# Shaping a minibinder against a DUF4440 protein

How can a small helical protein cover a greasy patch while accommodating the charges around it? That is the problem posed by this DUF4440 domain-containing protein from Pseudomonadota, where nonpolar side chains lie among lysines, arginines and acids. All structures and binding outcomes here are computed, not measured.

Target sequence: MQLSFWHWAICAALIAAPVQAGQEVGDYRSLPKDLAAAATAYDLAQFKSNRPELERLLADDYTLAGSSGKNQTKAEYIADAVAPGSKTSYVAISQQVTKVWPGGAVLGGMVDAKGYNHGKAFSIRARFVDVWAKRNGQWQVIFTQVNEAP

Starting binder: SEDDAKRLVKQLIEFLRDDNDDGGFDLEEAIRAVEKADSGSALEELLERLLRAIEKNDDDDDERRVFLAFIRAVLAYFEDDD

Here is the predicted structure of the unmutated complex.
């Protein structure tokens, strides 16, 4: 309905972590250690709306594509993630997908998230994919596709 | 790397500070201990102290469950060192 509803759903779907059988945090044990650390840090940054960590872990050319039809830049995404009066209180990911190759990765799955958007409770389920790239020795997210599940 | 591990542990400790309920856990001492840590075992012990401090809280809310899951995920990061 409102633009904030779609952006809030996308923000809540940021937590790209937990795993198999609907766990709250991803199982990154099979990933290279540096990628696992980056993915965990990114998930925590999303859950706590940690602006400095989001700035570090999102690439400058980051794009978020969602169901609303307009893509978000890194700056737009971070502004939504740290918006006052909004918070994530629960996240769980299932059906985790991981693909890793030299210098890149896809980390995705199904996310269930709950929280508040400007004081209004929300609960949403979405499918997401984060594309990661290793640039100058640093893993960063370069692209996210997220769509609300039917 | 050890730098990645320290960053993760510091983020988890600072999560308590932002939550306004530290459960009696001395956050400043813990941050200093992370900075002084010279091994994965030292960081792992700090995480286990944090886990025990949080588990003493009997509230069963969603945010607490997610935070505990993050602590356990970071602990798993160190398991190959054991």
């Amino acid at each position: 309905m409102q633009l904030s509803f779609w952006h809030w759903a996308i923000c809540a779907a940021l937590i790209a972590a937990p795993v198999q059988a609907g766990q709250e945090v991803g199982d990154y044990r099979s990933l290279p250690k540096d990628l696992a650390a980056a993915a965990t840090a990114y998930d925590l940054a999303q859950f706590k709306s940690n602006r400095p960590e989001l700035e570090r872990l999102l690439a400058d050319d980051y794009t978020l594509a969602g169901s609303s039809g307009k893509n978000q830049t890194k700056a737009e995404y971070i502004a939504d993630a740290v918006a006052p009066g909004s918070k994530t209180s629960y996240v769980a990911i299932s059906q985790q997908v991981t693909k890793v190759w030299p210098g890149g990765a896809v980390l995705g799955g199904m996310v269930d998230a709950k929280g508040y958007n400007h004081g209004k409770a929300f609960s949403i389920r979405a499918r997401f994919v984060d594309v990661w790239a290793k640039r100058n020795g640093q893993w960063q997210v370069i692209f996210t596709q997220v769509n609300e599940a039917p | 790397s050890e730098d990645d591990a320290k960053r993760l542990v510091k983020q988890l400790i600072e999560f308590l500070r932002d939550d306004n309920d530290d459960g009696g856990f001395d956050l400043e001492e813990a941050i200093r201990a992370v900075e002084k840590a010279d091994s994965g075992s030292a960081l792992e012990e700090l995480l286990e102290r944090l886990l025990r401090a949080i588990e003493k809280n009997d509230d069963d809310d969603d945010e607490r469950r997610v935070f505990l899951a993050f602590i356990r995920a970071v602990l798993a990061y160190f398991e190959d060192d054991d």

The 82-residue binder meets the site with helices 1 and 4. Each step makes substitutions in the working design, the best binder so far.

## Step 1: L8M/D62E

Problem: Leu8 in helix 1 rests on target Ala37, Thr40 and Ala41, and Asp62 in helix 4 on target Tyr90. Does L8M/D62E weaken or strengthen the predicted grip?

Solution: It weakens it greatly, leaving no reliable pose. Both replacements are longer and may fit poorly.

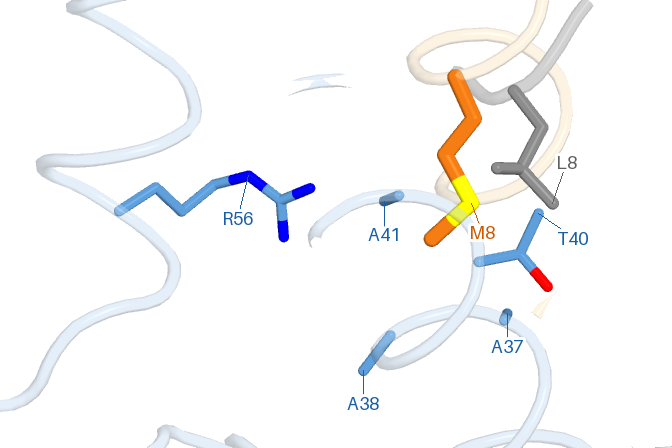
L8M overlaid on the earlier pose near target Ala37, Thr40 and Ala41, with the old side chain gray, the new orange and target residues blue. The close-ups each come from a single predicted structure, whose polar contacts are dashed; the discussion ignores those that don't recur across predictions.

## Step 2: A42E

Problem: Ala42 in helix 3 has no steady target contact. Would the A42E variant lose grip?

Solution: Yes, its predicted grip loosens sharply, and its placement becomes uncertain. The contacts do not explain this.

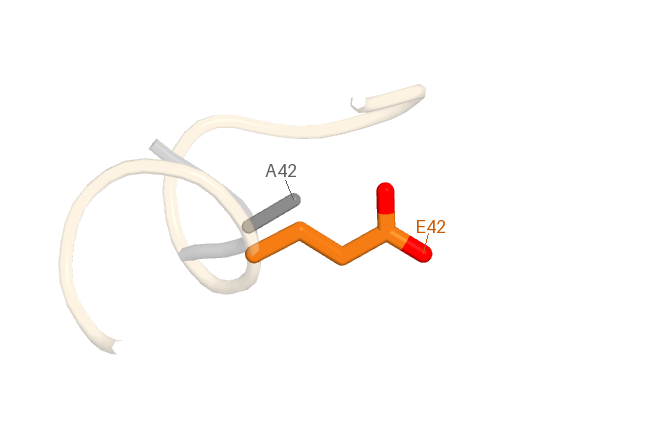
A42E overlaid on the earlier pose, with no target residue nearby.

## Step 3: E63K/A69I/F70L/E79Q

Problem: In helix 4, Glu63 pairs with target Lys48 and Lys87, Ala69 touches target Glu24 and Val25, and Glu79 grazes target Arg29. Phe70 fits against target Val25, Asp43, Leu44 and Phe47. Do these substitutions improve or spoil binding?

Solution: They spoil predicted binding badly, and no dependable pose emerges. Placing lysine beside two target lysines is one plausible cause.

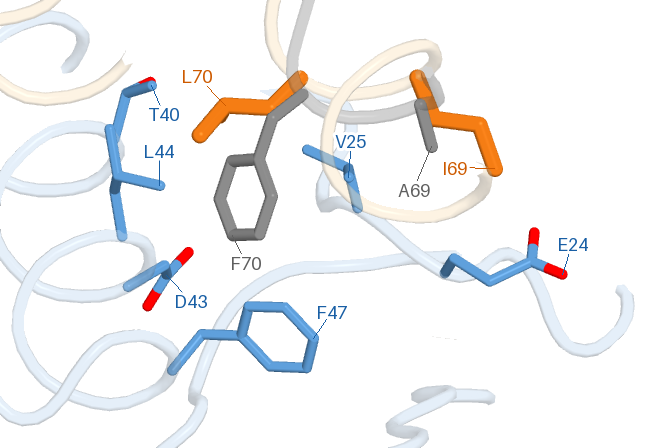
F70L and A69I overlaid on the earlier pose near target Val25, Leu44 and Phe47.

## Step 4: D80A

Problem: Asp80, in the tail after helix 4, forms a salt bridge with target Lys33. Is D80A favourable?

Solution: It is predicted to be neutral, so the working design stays. Alanine only brushes target Lys33, suggesting the bridge adds little, perhaps because water competes for the charges.

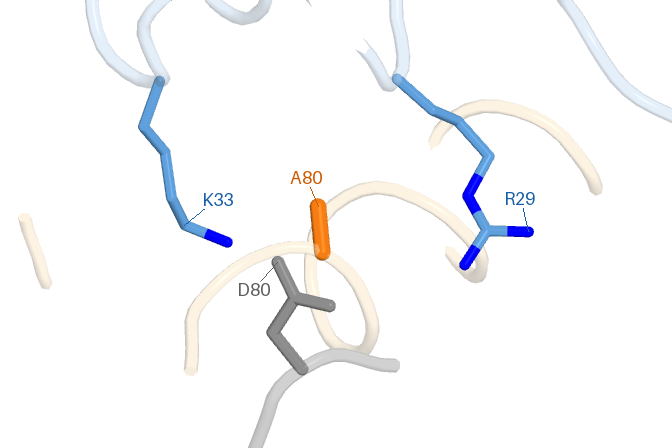
D80A beside target Arg29 and Lys33.

## Step 5: R7H/R65M/A69Y

Problem: Arg7 in helix 1 lies against target Arg56, Arg65 in helix 4 pairs with target Glu24, and Ala69 touches target Glu24 and Val25. Does this variant outperform the working design?

Solution: No, it underperforms heavily in prediction and lacks a trustworthy pose. Methionine cannot keep the salt bridge, and tyrosine may crowd the target loop.

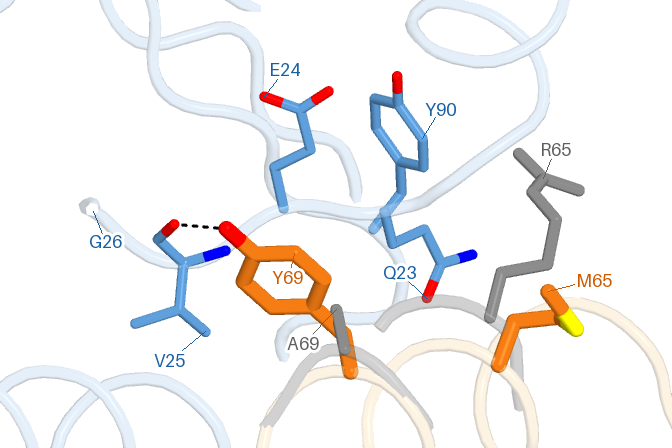
A69Y and R65M near target Glu24, Val25 and Tyr90.

## Step 6: Q11E/D80K

Problem: Gln11 in helix 1 touches target Glu53, while Asp80 pairs with target Lys33. Does Q11E/D80K weaken or strengthen the grip?

Solution: The modelled grip is far weaker, with no settled pose. Each substitution puts like charges together, so repulsion is a reasonable suspect.

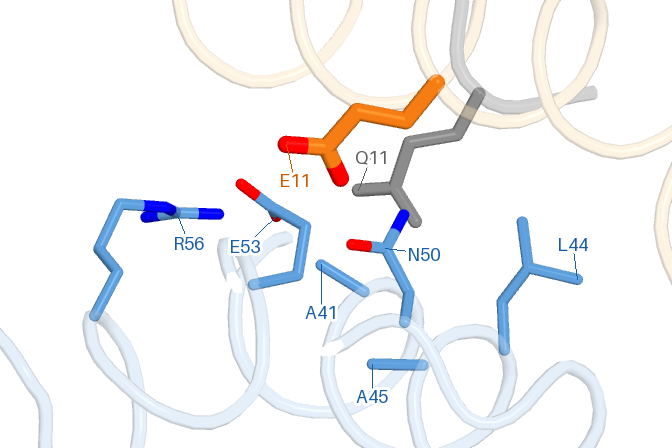
Q11E overlaid on the earlier pose near target Leu44, Glu53 and Arg56.

## Step 7: L12F/F70L/A73E

Problem: Leu12 in helix 1 and Phe70 both contact target Leu44, and Ala73 in helix 4 touches target Val25. Would this variant lose grip?

Solution: Yes, its expected grip loosens greatly, and its position is unresolved. Reshaping the nonpolar cluster or burying an acid against valine could be responsible.

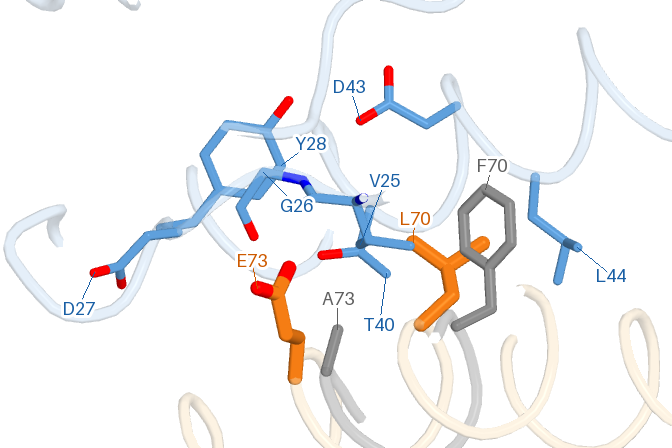
F70L and A73E overlaid on the earlier pose near target Val25, Thr40 and Leu44.

## Step 8: D3E/Q11L/A73V

Problem: Asp3 in helix 1 has no lasting contact, Gln11 touches target Glu53, and Ala73 touches target Val25. Do these substitutions improve or spoil binding?

Solution: They improve predicted binding and are all carried forward. Leu11 adds contacts with target Ala41 and Leu44, Val73 skims target Val25, Gly26 and Thr40, and Glu3 stays clear. Wider nonpolar coverage may help, though no substitution is isolated.

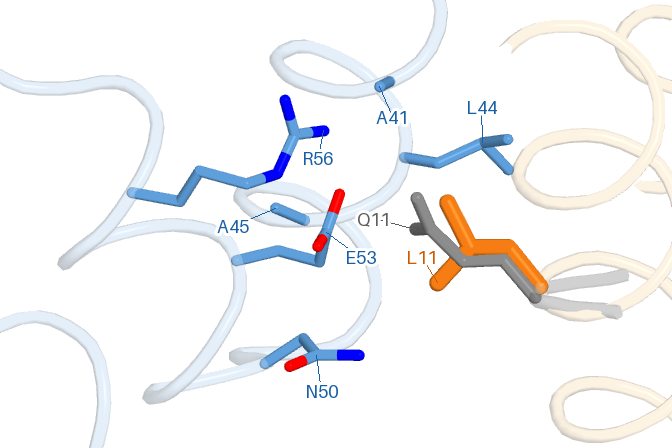
Q11L near target Ala41, Leu44 and Glu53.

## Step 9: L8N/Y77W

Problem: Leu8 covers target Ala37, Thr40 and Ala41. Tyr77 in helix 4 touches target Ala37 and Lys33, making a backbone hydrogen bond with the latter. Is L8N/Y77W favourable?

Solution: No, it is computed to be very unfavourable, with no reliable pose. Asparagine probably suits the nonpolar surface poorly, and tryptophan may be too bulky.

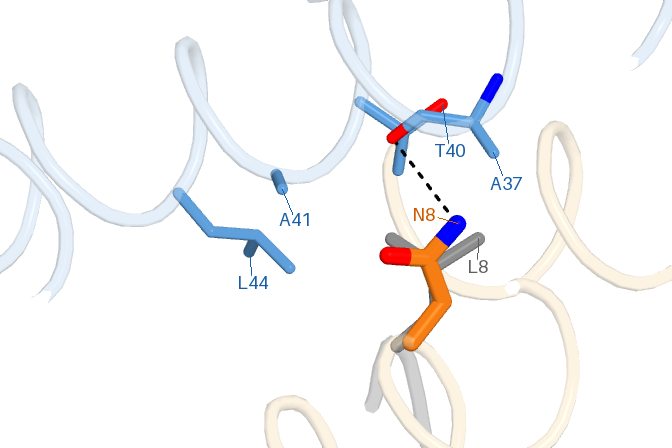
L8N near target Ala37, Thr40 and Ala41.

## Step 10: D80E/D81P

Problem: In the tail, Asp80 now only grazes target Arg29 and Lys33, and Asp81 grazes the same lysine. Does D80E/D81P outperform the working design?

Solution: Yes, it is predicted to bind better and becomes the working design. Glu80 rests on target Arg29 and makes a backbone hydrogen bond with target Lys33, which also gains a salt bridge from binder Asp82. Pro81 makes little contact but may stiffen the tail.

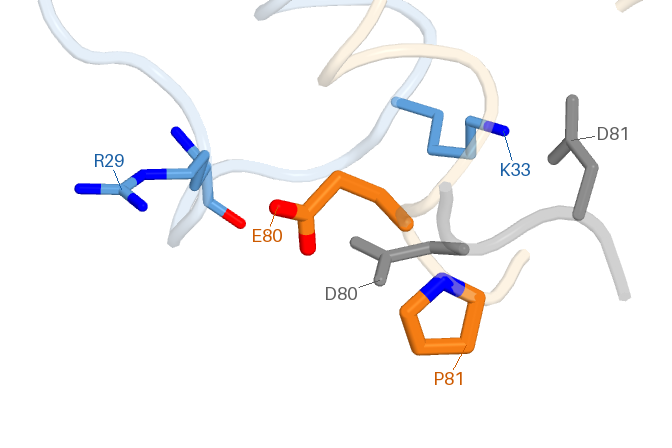
D80E and D81P beside target Arg29 and Lys33.

## Step 11: F70N

Problem: Phe70 nestles among target Val25, Asp43, Leu44 and Phe47. Does F70N weaken or strengthen the grip?

Solution: It weakens the predicted grip drastically, and no clear pose remains. This lone substitution shows that the position matters, probably because a small amide cannot replace the ring's broad nonpolar surface.

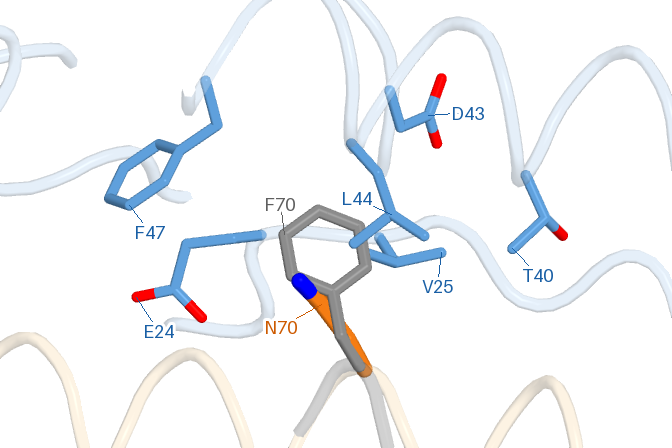
F70N among target Val25, Asp43, Leu44 and Phe47.

## Step 12: F15N/E63M/F70G/Y77L

Problem: Phe15 in helix 1, Glu63 and Phe70 all touch target Phe47. Glu63 also pairs with target Lys87, and Tyr77 contacts target Lys33 and Ala37. Would this variant lose grip?

Solution: Yes, the modelled grip loosens severely, without a dependable pose. Losing three aromatic rings and a salt bridge likely strips away too much interface.

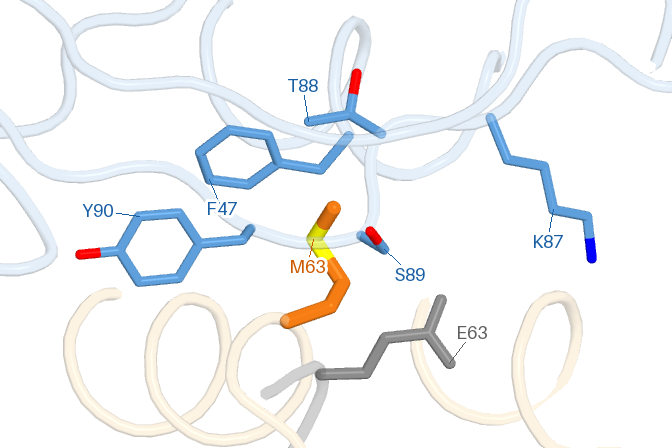
E63M near target Phe47, Lys87 and Ser89.

## Step 13: R17E/P81D

Problem: Arg17 in helix 1 has no steady contact, and Pro81 just brushes target Lys33. Does R17E/P81D improve or spoil binding?

Solution: It spoils predicted binding badly, leaving the pose uncertain. The contacts offer little explanation, though the tail may lose rigidity.

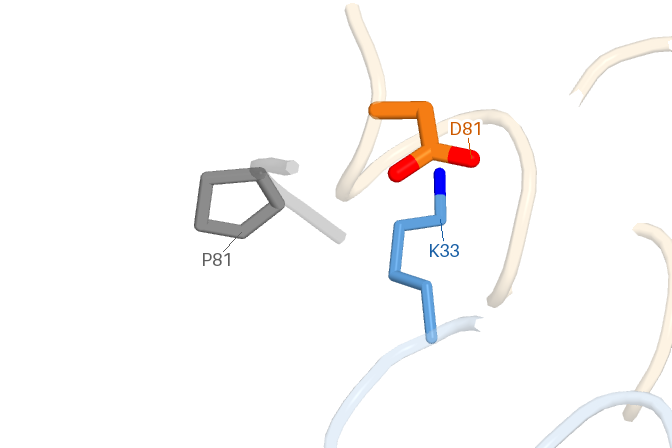
P81D overlaid on the earlier pose near target Lys33.

## Step 14: V73I/Y77Q/E80R

Problem: Val73 touches target Val25, Tyr77 contacts target Lys33 and Ala37, and Glu80 contacts target Arg29 and Lys33. Is this combination favourable?

Solution: No, it is predicted to be strongly unfavourable. Gln77 hydrogen-bonds to target Thr40, and Arg80 to the backbone of target Arg29 and Leu31, while Ile73 makes only glancing contacts. The new bonds may not repay the lost ring and the clustering of positive charges.

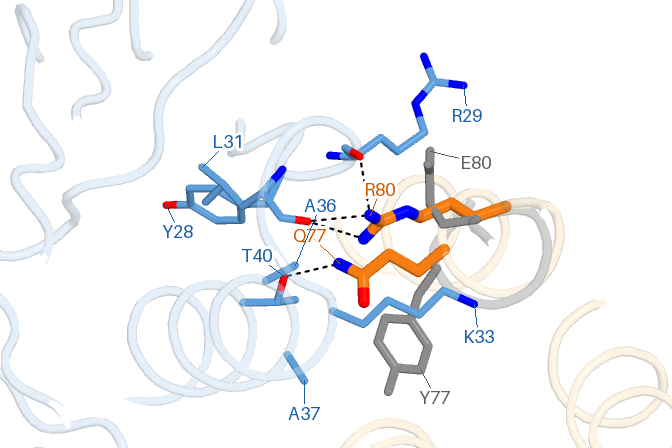
E80R and Y77Q near target Arg29, Leu31, Lys33 and Thr40.

## Step 15: R7S/F15Y/E63D/F70L

Problem: Arg7 now pairs with target Glu53, and Glu63 with target Lys87. Phe15 and Phe70 both touch target Leu44 and Phe47. Does this variant outperform the working design?

Solution: No, it falls far behind in prediction, with no convincing pose. Serine gives up a salt bridge, aspartate may not reach its partner, and leucine may underfill the ring's space.

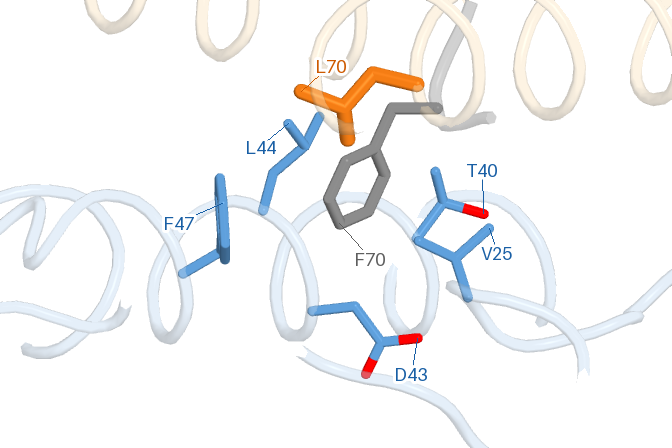
F70L overlaid on the earlier pose near target Val25, Leu44 and Phe47.

## Step 16: E80A

Problem: Glu80 rests on target Arg29 and makes a backbone hydrogen bond with target Lys33. Does E80A weaken or strengthen the grip?

Solution: It strengthens the predicted grip and is kept. The hydrogen bond survives, and binder Val73 now settles against target Thr40. Alanine was neutral in step 4, so the acid seems dispensable and the benefit may depend on the surrounding residues.

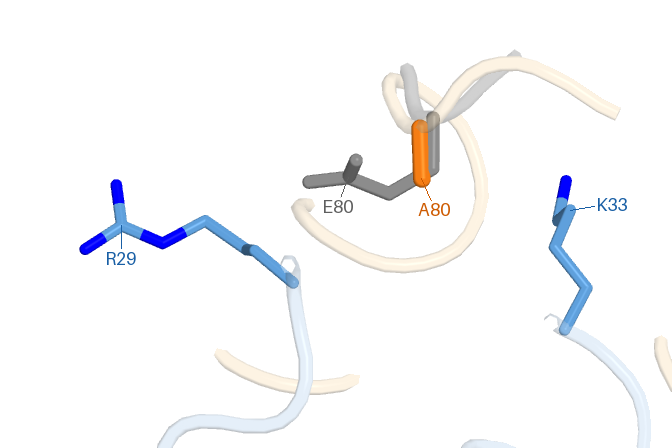
E80A beside target Arg29 and Lys33.

## Step 17: F70I/V73Y

Problem: Phe70 contacts target Val25, Asp43, Leu44 and Phe47, and Val73 meets target Val25 and Thr40. Would F70I/V73Y lose grip?

Solution: Yes, its computed grip loosens greatly, and no reliable pose is found. Moving the ring one helical turn may leave a gap at position 70 and crowding at 73.

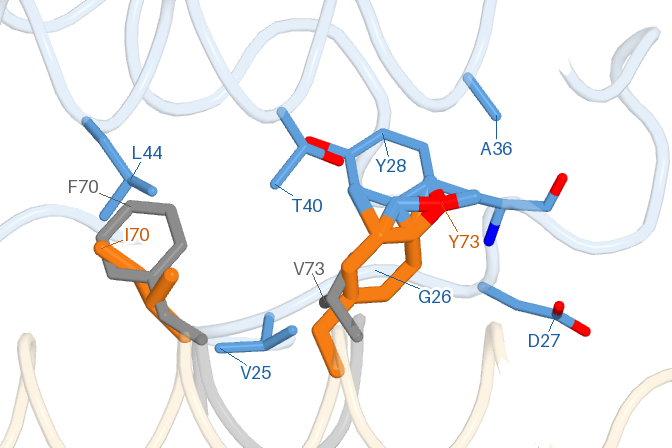
V73Y and F70I near target Val25, Thr40 and Leu44.

## Step 18: A5G/K10R/G23V/A42E

Problem: Ala5 and Lys10 in helix 1, Gly23 in a loop and Ala42 in helix 3 all lack steady target contacts. Do these substitutions improve or spoil binding?

Solution: They improve predicted binding and are adopted, although none of the new residues holds a target contact. Binder Asp19 gains a salt bridge with target Lys48, while Leu11 leaves target Ala41 and Leu44. The effect is presumably indirect, and since A42E alone was harmful in step 2, context seems to matter.

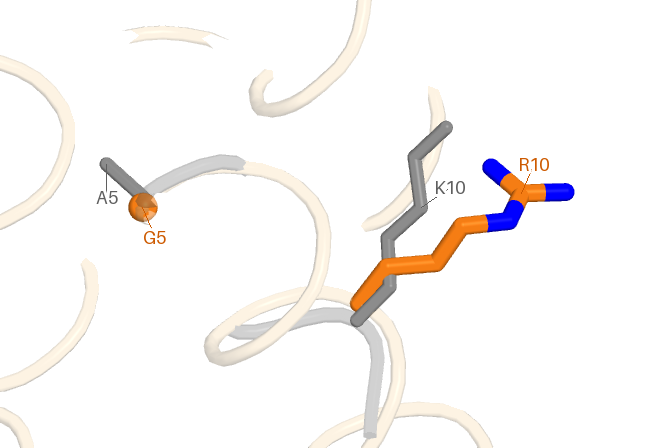
A5G and K10R, with no target residue nearby.

## What this target wants

The best design comes from step 18 and is predicted to bind far better than the start, with a confidently modelled interface.

Final binder: SEEDGKRLVRLLIEFLRDDNDDVGFDLEEAIRAVEKADSGSELEELLERLLRAIEKNDDDDDERRVFLAFIRVVLAYFEAPD

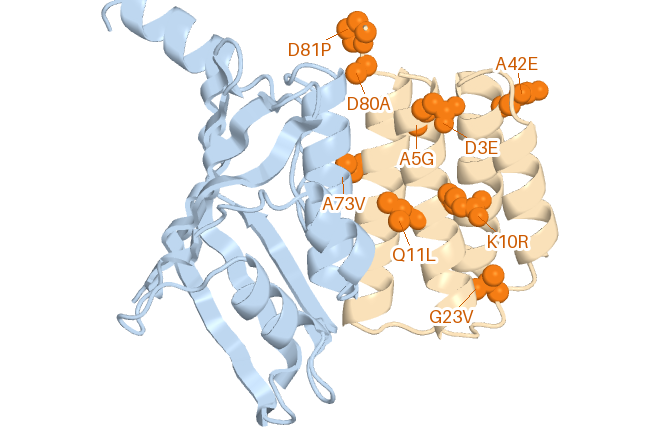
The final complex, with the target pale blue, the binder pale orange and side chains that differ from the start as orange spheres.

The predictions favour a nonpolar centre built around binder Phe70, against target Val25, Leu44 and Phe47. Leu8, Leu12, Phe15 and Val66 extend that surface, compact Ala69 and Val73 meet the target loop, and Tyr77 covers target Lys33 and Ala37. Leucine at position 11 belongs to an improved combination, though its nonpolar contacts do not last.

At the rim, the favoured design pairs opposite charges: binder Arg7 with target Glu53, Arg65 with target Glu24, Asp19 with target Lys48, and Glu63 with target Lys48 and Lys87. Its tail carries a small Ala80 and Pro81, with Asp82 reaching target Lys33.

The predictions argue against replacing Phe70, placing tyrosine at 69 or 73, putting polar groups on the nonpolar patch, and bringing positive side chains up to the target's lysines. Most of these warnings come from combined substitutions, so the case for keeping Phe70 is the firmest.